Designing a minibinder against an Ignavibacteria response regulatory domain

The target is a response regulatory domain-containing protein from Ignavibacteria.

Target sequence: MEAKPKILVLEDDDIIKQVYRALFTKTSEFDLVFCKNDTEIQEELAKNHFDLFLIDLGLGQGKDGVEIIRDLRQIEEYRTTPIMVITAYTTMKDERDCLIAGATKFIRKPFDNNKIRNEIKNLTANIS

Starting binder sequence: LERLRRLEDRLLNEFLFFLQILSILRRFFQPRRRRVRRDRRARREVDREYRRLVRRAIRRFIRNVRRIIREFRAGRLTGRPNYDGYRDLLR

Computed backbone of the complex, before any changes:
Amino acid sequence: MEAKPKILVLEDDDIIKQVYRALFTKTSEFDLVFCKNDTEIQEELAKNHFDLFLIDLGLGQGKDGVEIIRDLRQIEEYRTTPIMVITAYTTMKDERDCLIAGATKFIRKPFDNNKIRNEIKNLTANIS
Amino acid sequence: LERLRRLEDRLLNEFLFFLQILSILRRFFQPRRRRVRRDRRARREVDREYRRLVRRAIRRFIRNVRRIIREFRAGRLTGRPNYDGYRDLLR
Repeated sequence: MEAKPKILVLEDDDIIKQVYRALFTKTSEFDLVFCKNDTEIQEELAKNHFDLFLIDLGLGQGKDGVEIIRDLRQIEEYRTTPIMVITAYTTMKDERDCLIAGATKFIRKPFDNNKIRNEIKNLTANIS
Repeated sequence: LERLRRLEDRLLNEFLFFLQILSILRRFFQPRRRRVRRDRRARREVDREYRRLVRRAIRRFIRNVRRIIREFRAGRLTGRPNYDGYRDLLR
């Protein structure tokens, strides 16, 4: 029995959480843990090991996403763990800031459903 | 003129994502409704949850449109649209 990749998802919008549940739980390929803010992220990091971070930046989320990415990269355990950023609002500067902070991938909304699933599979393929 | 095109692009992008949300919800709930087709109470519960999420998606869309218009009026509308999800709406 292979362990499922455990993914921490930063998202505070209930309907978007349901979108991610609908996209990813049908196949039972991934174990999703949702956090609405940095406080909940820190609580989950104390309890679990994560194989990928999905940072969904919504309207009014501001620069907090970049800071969260930077903080994750200060944790030795997660120096190389994949971090995917998903957002509706981006300038080339925003994308650059996320990548400099340590993001692995930057994806804009709306996204291709199959492409995002395949990216997560590819990024977590070496878990076993 | 360029500001107006940016407004149009942002509104279209938000609408396309709204349609993507609706499509994903429909695809998720159709098989769940089918599995309880003989249980009227369970069917009503599935339908109620589906309608609740659709209503929340509509409210989110309206809220975001209002925010986009506010940003436009303030001269702060930025970002570029992404249409990658459009193909999934055609399924």

All structures and binding effects described here were computed, not measured.

1. The first variant was F17I/Q20N/N82D. Binder Phe17 had packed against target Ile16, Lys109 and Pro110. Gln20 had hydrogen-bonded to target Asn113 and the Phe111 backbone, and Asn82 to the backbone of Arg108 and Pro110. Predicted binding was much weaker, and no reliable pose emerged. Losing the phenyl ring may have mattered, but the substitutions could not be separated.

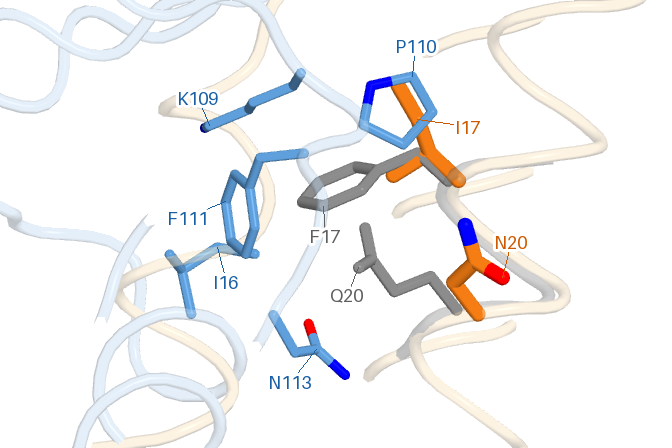
Q20N and F17I overlaid on the earlier pose near target Ile16, Pro110 and Phe111, with old side chains gray, new ones orange and target residues blue. Throughout, dashed lines are the polar contacts of just the one model drawn; the text follows the consensus of the predictions, so the two can differ.

2. N13E/N82W/R91Y replaced binder Asn13 and Asn82, both hydrogen-bonded to the target backbone between Arg108 and Pro110, and Arg91, which had no lasting contact. This was predicted to diminish binding greatly. The binder could not be placed with confidence, so lost backbone bonds were only a possible cause.

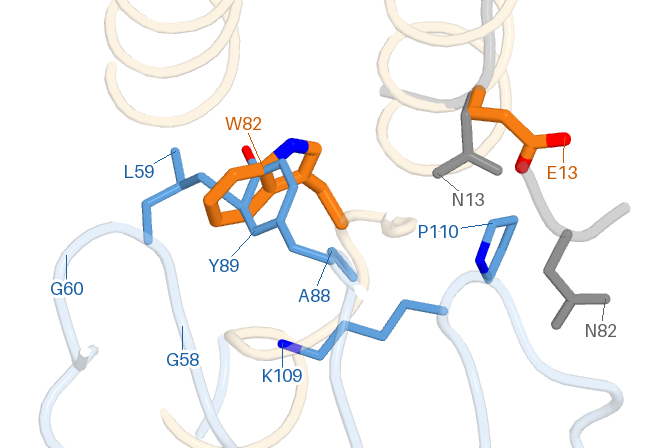
N82W and N13E overlaid on the earlier pose near target Tyr89, Lys109 and Pro110.

3. F17E/F28Y/N82W altered the binder's Phe17 and Asn82 again, along with Phe28, which had rested on target Ala22. Predicted binding was weaker. In a shifted pose, Tyr28 stayed on Ala22 and Trp82 lay against target Arg108 without the backbone bonds. Glu17 formed a salt bridge with target Lys109, probably a poor exchange for the ring's nonpolar packing.

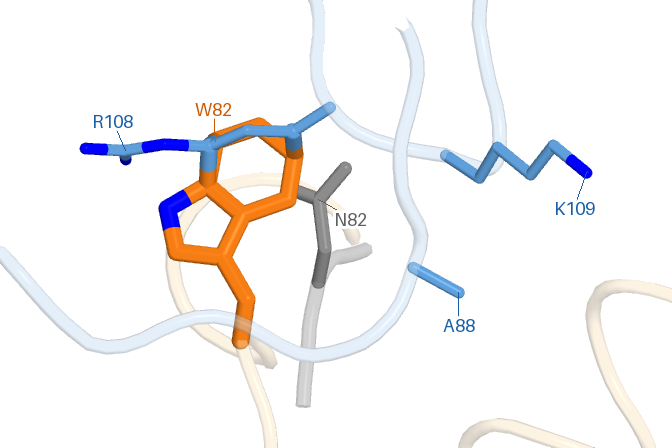
N82W near target Ala88, Arg108 and Lys109, with the old binder overlaid on the new pose.

4. In R10M/R67V/N82Q, the binder gave up Arg10 on target Tyr89, Arg67 on target Leu59, and Asn82 beside target Arg108. Predicted binding was essentially unchanged, and the starting design was kept. Met10 and Val67 packed on the same partners in a shifted pose, while Gln82 made a backbone-to-backbone bond with target Thr90. The arginines had apparently supplied packing that uncharged side chains could also provide.

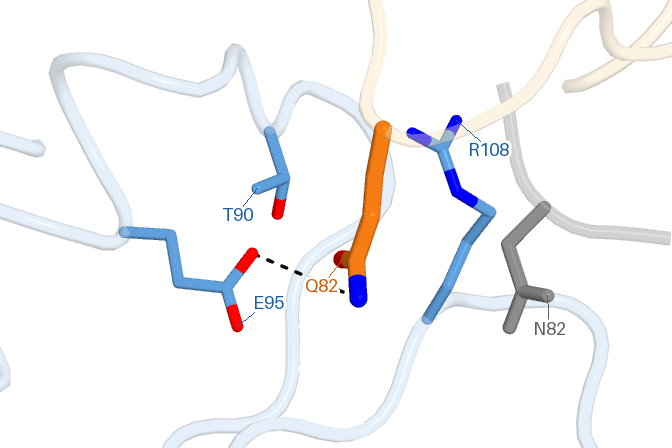
N82Q near target Thr90, Glu95 and Arg108, with the old binder overlaid on the new pose.

5. F17W/A57G enlarged the binder's ring on target Ile16, Lys109 and Pro110, and trimmed Ala57, which had grazed target Ile15. The pair was predicted to weaken binding. The binder docked differently, with Trp17 on target Pro110 and Phe111 and Gly57 out of contact. The indole may have been too large for the original site, though glycine could also have loosened the second helix.

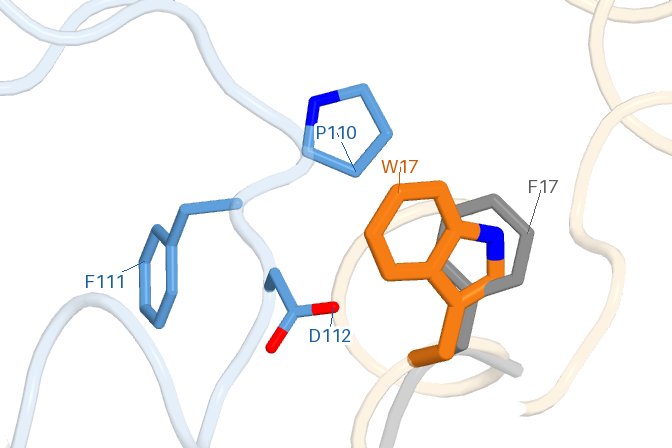
F17W near target Pro110, Phe111 and Asp112, with the old binder overlaid on the new pose.

6. Next came R60E/R87K. Binder Arg60 had formed a salt bridge with target Asp13 and packed on Ile16, close to the like-charged Lys109; Arg87 had no regular partner. Predicted binding stayed about level, and the variant was set aside. Neither new residue held a contact, and the pose was different, so this said little about the bridge's worth in the original arrangement.

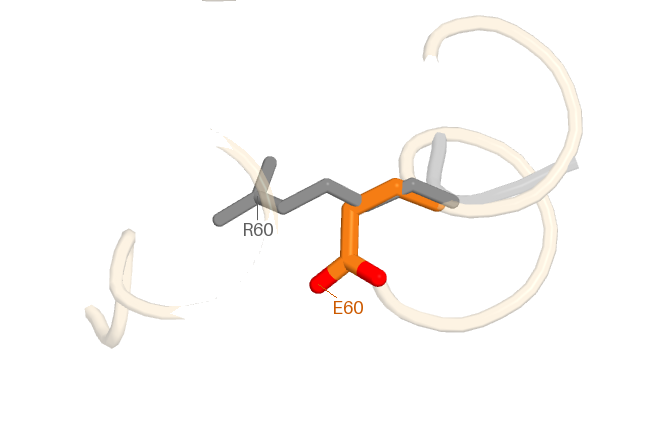
R60E, with the old binder overlaid on the new pose and no target residue near enough to draw.

7. I24L/R56Y/N82Y changed binder Ile24, which had packed on target Val19, Leu23 and Asn113, and Arg56, salt-bridged to target Asp14. It also removed Asn82 from beside target Arg108. Predicted binding was far weaker, with no dependable pose. Leucine's different branching might have spoiled a close fit, but either tyrosine could have contributed.

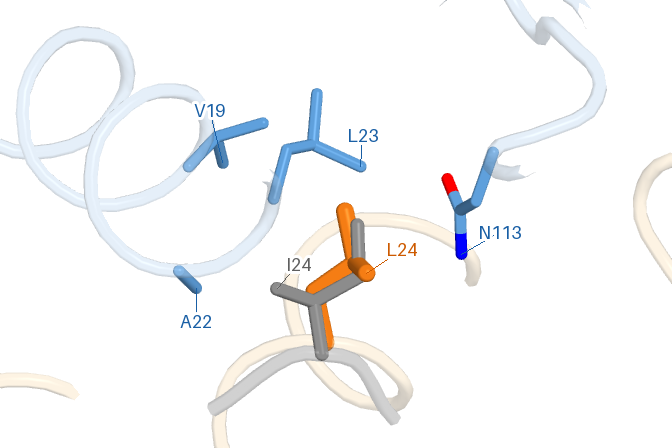
I24L near target Val19, Ala22, Leu23 and Asn113.

8. R27H/N82H/R91H put histidines in place of binder Arg27, which had brushed target Asn113, Asn82 on target Arg108, and the unengaged Arg91. Predicted binding hardly moved, and the variant was not kept. The binder adopted another pose, in which His27 met target Leu59 and the other histidines had no stable partner. These contacts did not explain the level result.

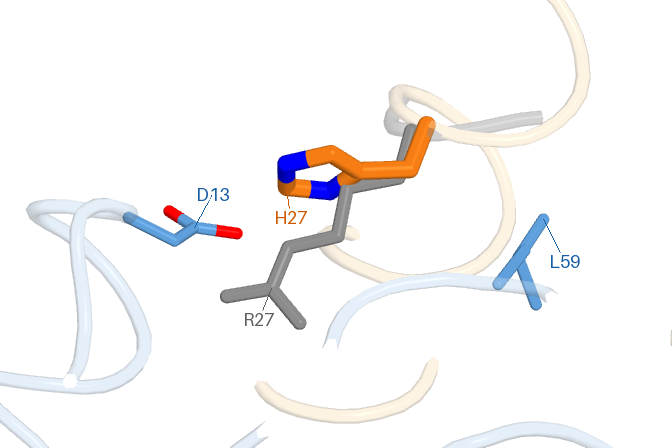
R27H near target Asp13 and Leu59, with the old binder overlaid on the new pose.

9. L25F/R27E replaced binder Leu25, which had packed on target Ile15, and reversed the charge of Arg27 at the edge of target Asn113. Predicted binding was stronger, making this the best design so far. Phe25 spread across target Ile15, Gln18 and Val19, while binder Leu53 lost its hold on Ile15 and Gln18. The broader ring probably covered this helix face better. Glu27 still only skimmed Asn113, though it may have helped by reducing the binder's large positive charge.

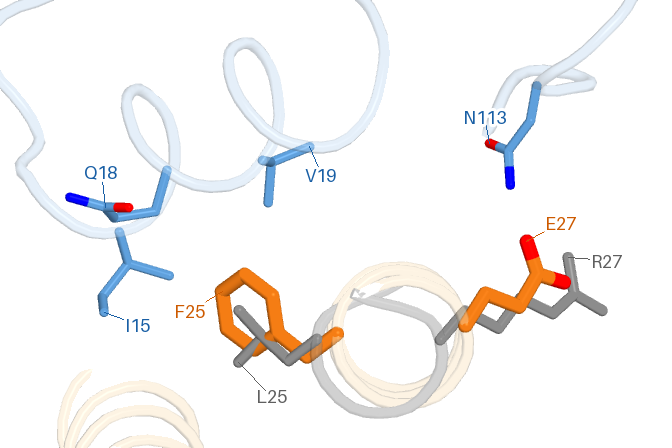
L25F and R27E near target Ile15, Gln18, Val19 and Asn113.

10. N13L/R56F was made on that new background, where binder Asn13 hydrogen-bonded to the target Ala88 backbone and Arg56 paired with target Asp14 and packed on Ile15. It was predicted to diminish binding. Leu13 lay on target Tyr89 and Pro110, and Phe56 on Ile15, but both polar links were gone. Binder Asp88 also came near the like-charged target Asp112. The nonpolar packing apparently did not cover these costs.

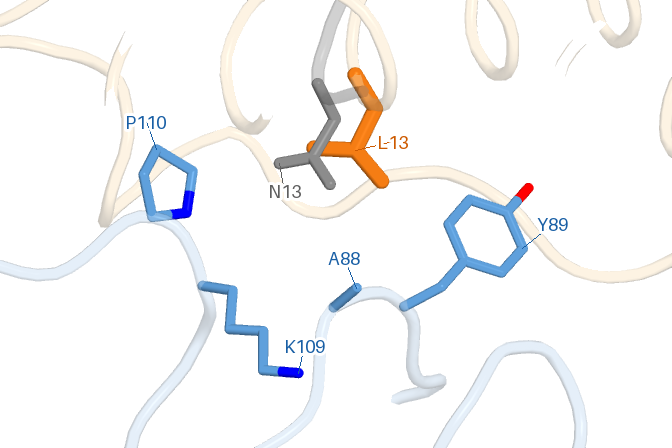
N13L near target Ala88, Tyr89, Lys109 and Pro110.

11. I24D/F25Y/R80Q changed binder Ile24 on target Leu23 and Asn113, Phe25 on target Ile15, Gln18 and Val19, and Arg80, loosely beside target Thr90 and Met92. Predicted binding was much weaker, and the complex had no trustworthy pose. Burying a carboxylate against a nonpolar surface is costly, so Asp24 was the likeliest cause, perhaps with the hydroxyl of Tyr25.

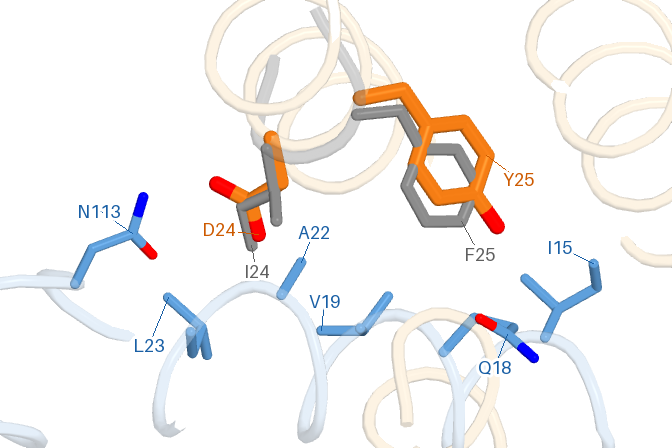
I24D and F25Y overlaid on the earlier pose near target Ile15, Val19 and Leu23.

12. F17Y/R56Y/G79H added a hydroxyl to the binder's ring on target Ile16, Lys109 and Pro110. It also replaced Arg56, the partner of target Asp14, and Gly79, lightly touching target Thr90 and Thr91. Predicted binding was about the same, so the variant was dropped. Tyr17 kept the ring's contacts, suggesting that the site accepted a similarly shaped aromatic. Tyr56 lay on target Ile15 and His79 on Thr91, and a new salt bridge from binder Glu27 to target Arg117 may have offset the one lost.

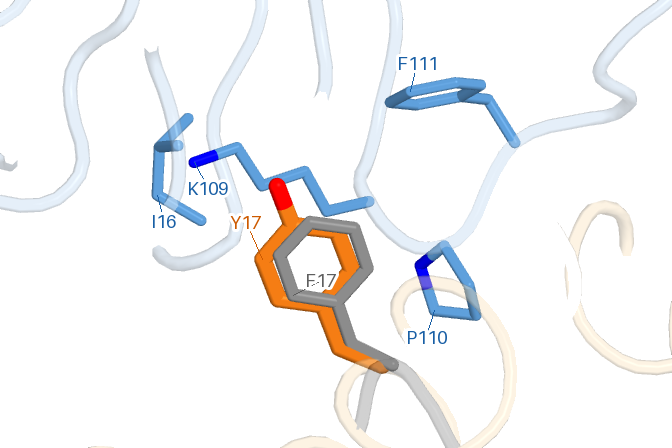
F17Y near target Ile16, Lys109, Pro110 and Phe111.

13. F28I/R56Q/R60Q removed the binder's ring from target Ala22 and neutralized Arg56 and Arg60, the partners of target Asp14 and Asp13. The combination was predicted to weaken binding sharply, and it gave no convincing pose. Losing both salt bridges at once was a plausible reason, although the branched Ile28 could also have fitted badly.

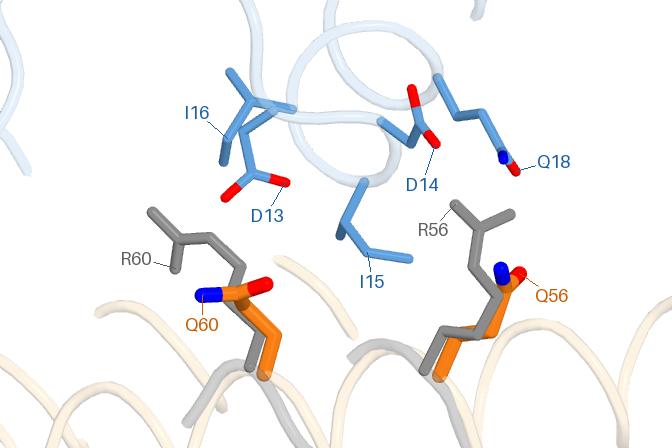
R60Q and R56Q near target Asp13, Asp14, Ile15 and Ile16.

14. Q20N/F28H/L89F shortened binder Gln20, which had touched target Pro110, Phe111 and Asn113. It also replaced Phe28 on target Ala22 and Leu89, which had no lasting contact. This was predicted to boost binding, and it became the best design so far. Asn20 kept the hydrogen bonds to Asn113 and the Phe111 backbone, His28 stayed on Ala22, and Phe89 reached Pro110. Binder Ser23 gained a bond to Asn113 and Ile24 met Phe111, though Arg56 lost its salt bridge. A closer fit along this target loop was the likely benefit, with no single substitution isolated.

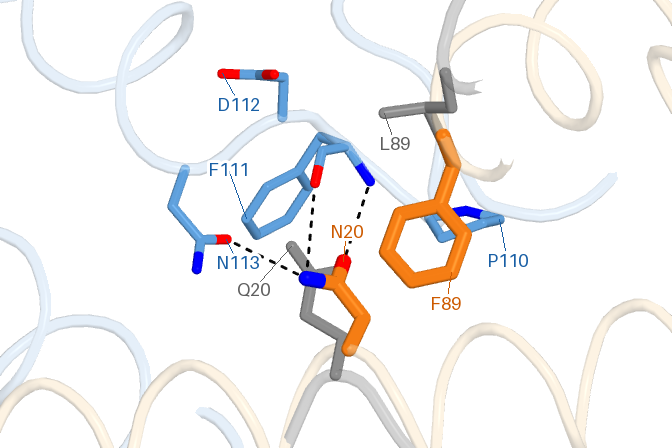
Q20N and L89F near target Pro110, Phe111, Asp112 and Asn113.

15. R80T/P81D/N82D rewrote a binder loop in which Arg80 and Pro81 had grazed target Tyr89, and Asn82 had packed on target Arg108. Predicted binding showed no real change, and the variant was not carried forward. Thr80 brushed target Thr90, Asp81 packed on Thr91, and Asp82 lost contact as binder Tyr83 took over at Arg108. The loop seemed able to trade one contact for another.

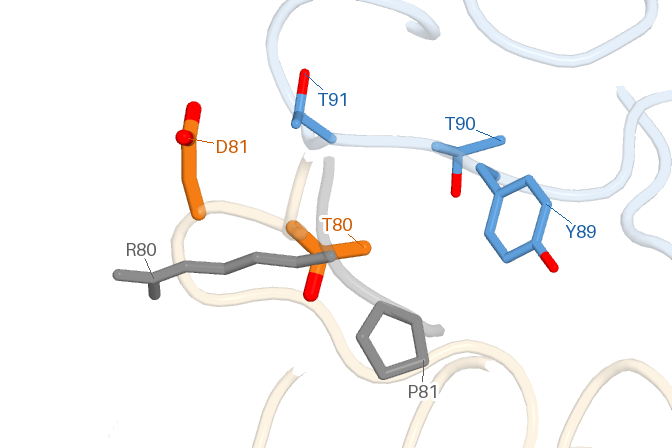
R80T and P81D near target Tyr89, Thr90 and Thr91.

16. F17Q/R67M/P81M replaced binder Phe17, by then packed on target Ile16, Lys109, Pro110 and Phe111. Arg67 and Pro81 had only skimmed target Leu59 and Tyr89, respectively. Predicted binding was far weaker. Gln17 retained only Lys109, and neither methionine found a steady partner. Binder Ser23 and Glu27 lost their bonds to target Asn113, and Ile24 left Phe111, suggesting that the ring had held the neighboring stretch of helix in place.

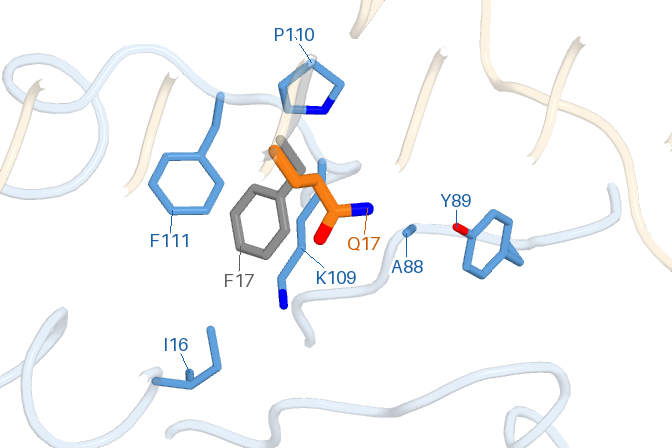
F17Q near target Ile16, Lys109, Pro110 and Phe111.

17. R10L/I24K/R80Y changed binder Arg10 on target Tyr89, Arg80 loosely beside Tyr89 and Thr90, and Ile24, nestled among target Val19, Leu23, Phe111 and Asn113. These substitutions were predicted to diminish binding severely, leaving the pose unresolved. Lys24 would have put a charge into a largely hydrophobic site, the most plausible though unproven cause.

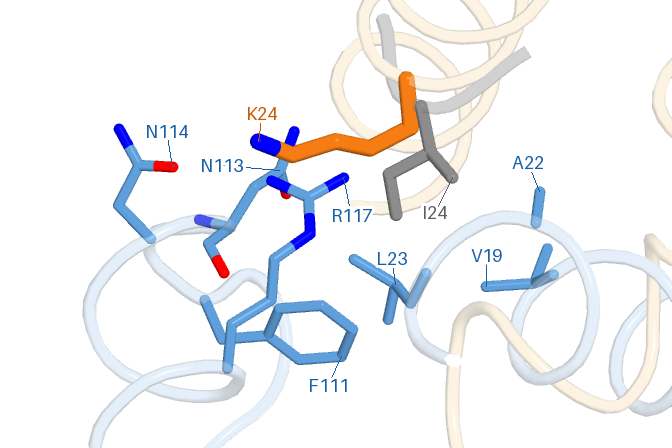
I24K overlaid on the earlier pose near target Val19, Leu23, Phe111 and Asn113.

18. P31D/R56G/P81D replaced binder Pro31, which had no regular contact, Arg56 on target Ile15, and Pro81 at the edge of target Tyr89. The variant was predicted to strengthen binding and was kept. Asp31 formed a salt bridge with target Lys26, Asp81 packed on Thr91 and hydrogen-bonded to the Met92 backbone, and Gly56 hardly reached Ile15. New polar contacts at both edges of the interface probably helped, although P81D had brought no net gain with different companions in variant 15.

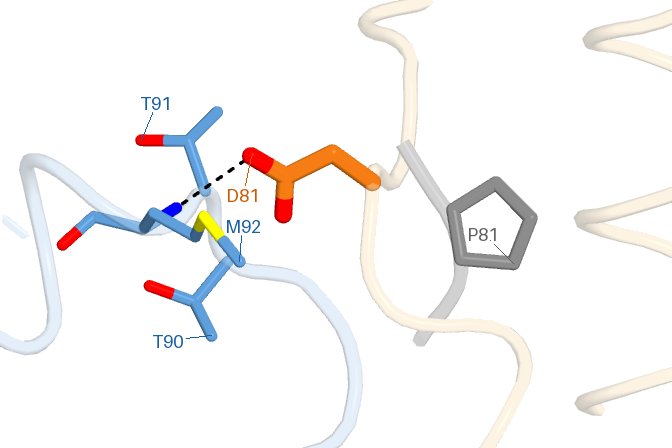
P81D near target Thr90, Thr91 and Met92, with the old binder overlaid on the new pose.

Variant 18 was the best design overall, carrying Q20N/L25F/R27E/F28H/P31D/R56G/P81D/L89F. Its predicted binding was much stronger than the starting design's, and its interface was modelled with confidence.

Final binder sequence: LERLRRLEDRLLNEFLFFLNILSIFREHFQDRRRRVRRDRRARREVDREYRRLVRGAIRRFIRNVRRIIREFRAGRLTGRDNYDGYRDFLR

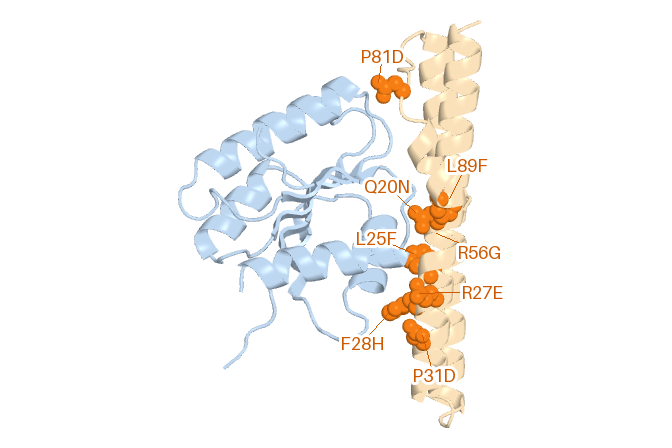
The whole final complex, with the target pale blue, the binder pale orange and side chains that differ from the start as orange spheres.

The predictions favored a nonpolar core on the binder's first helix, spanning target Ile15, Ile16, Val19, Leu23, Pro110 and Phe111. That meant phenylalanine at binder position 17, with tyrosine tolerated, isoleucine at 24 and phenylalanine at 25. A further phenylalanine at 89 covered target Pro110. Around this core, binder Asn13 and Asn20 bonded to the backbone of target Lys109 and Phe111, and Asn20 and Ser23 to Asn113.

At the rim, the favored design matched charges. Binder Glu27 and Asp31 faced target Arg117 and Lys26, while Arg60 and Arg63 faced target Asp13. Binder Asp81 reached the target Met92 backbone, and positions 56 and 82 were more negotiable. Since substitutions always came in groups, these preferences are inferences, but the predictions argued against replacing Ile24, especially with a charge, against smaller, charged or bulkier residues at 17, and against removing the binder's Arg56 and Arg60 together.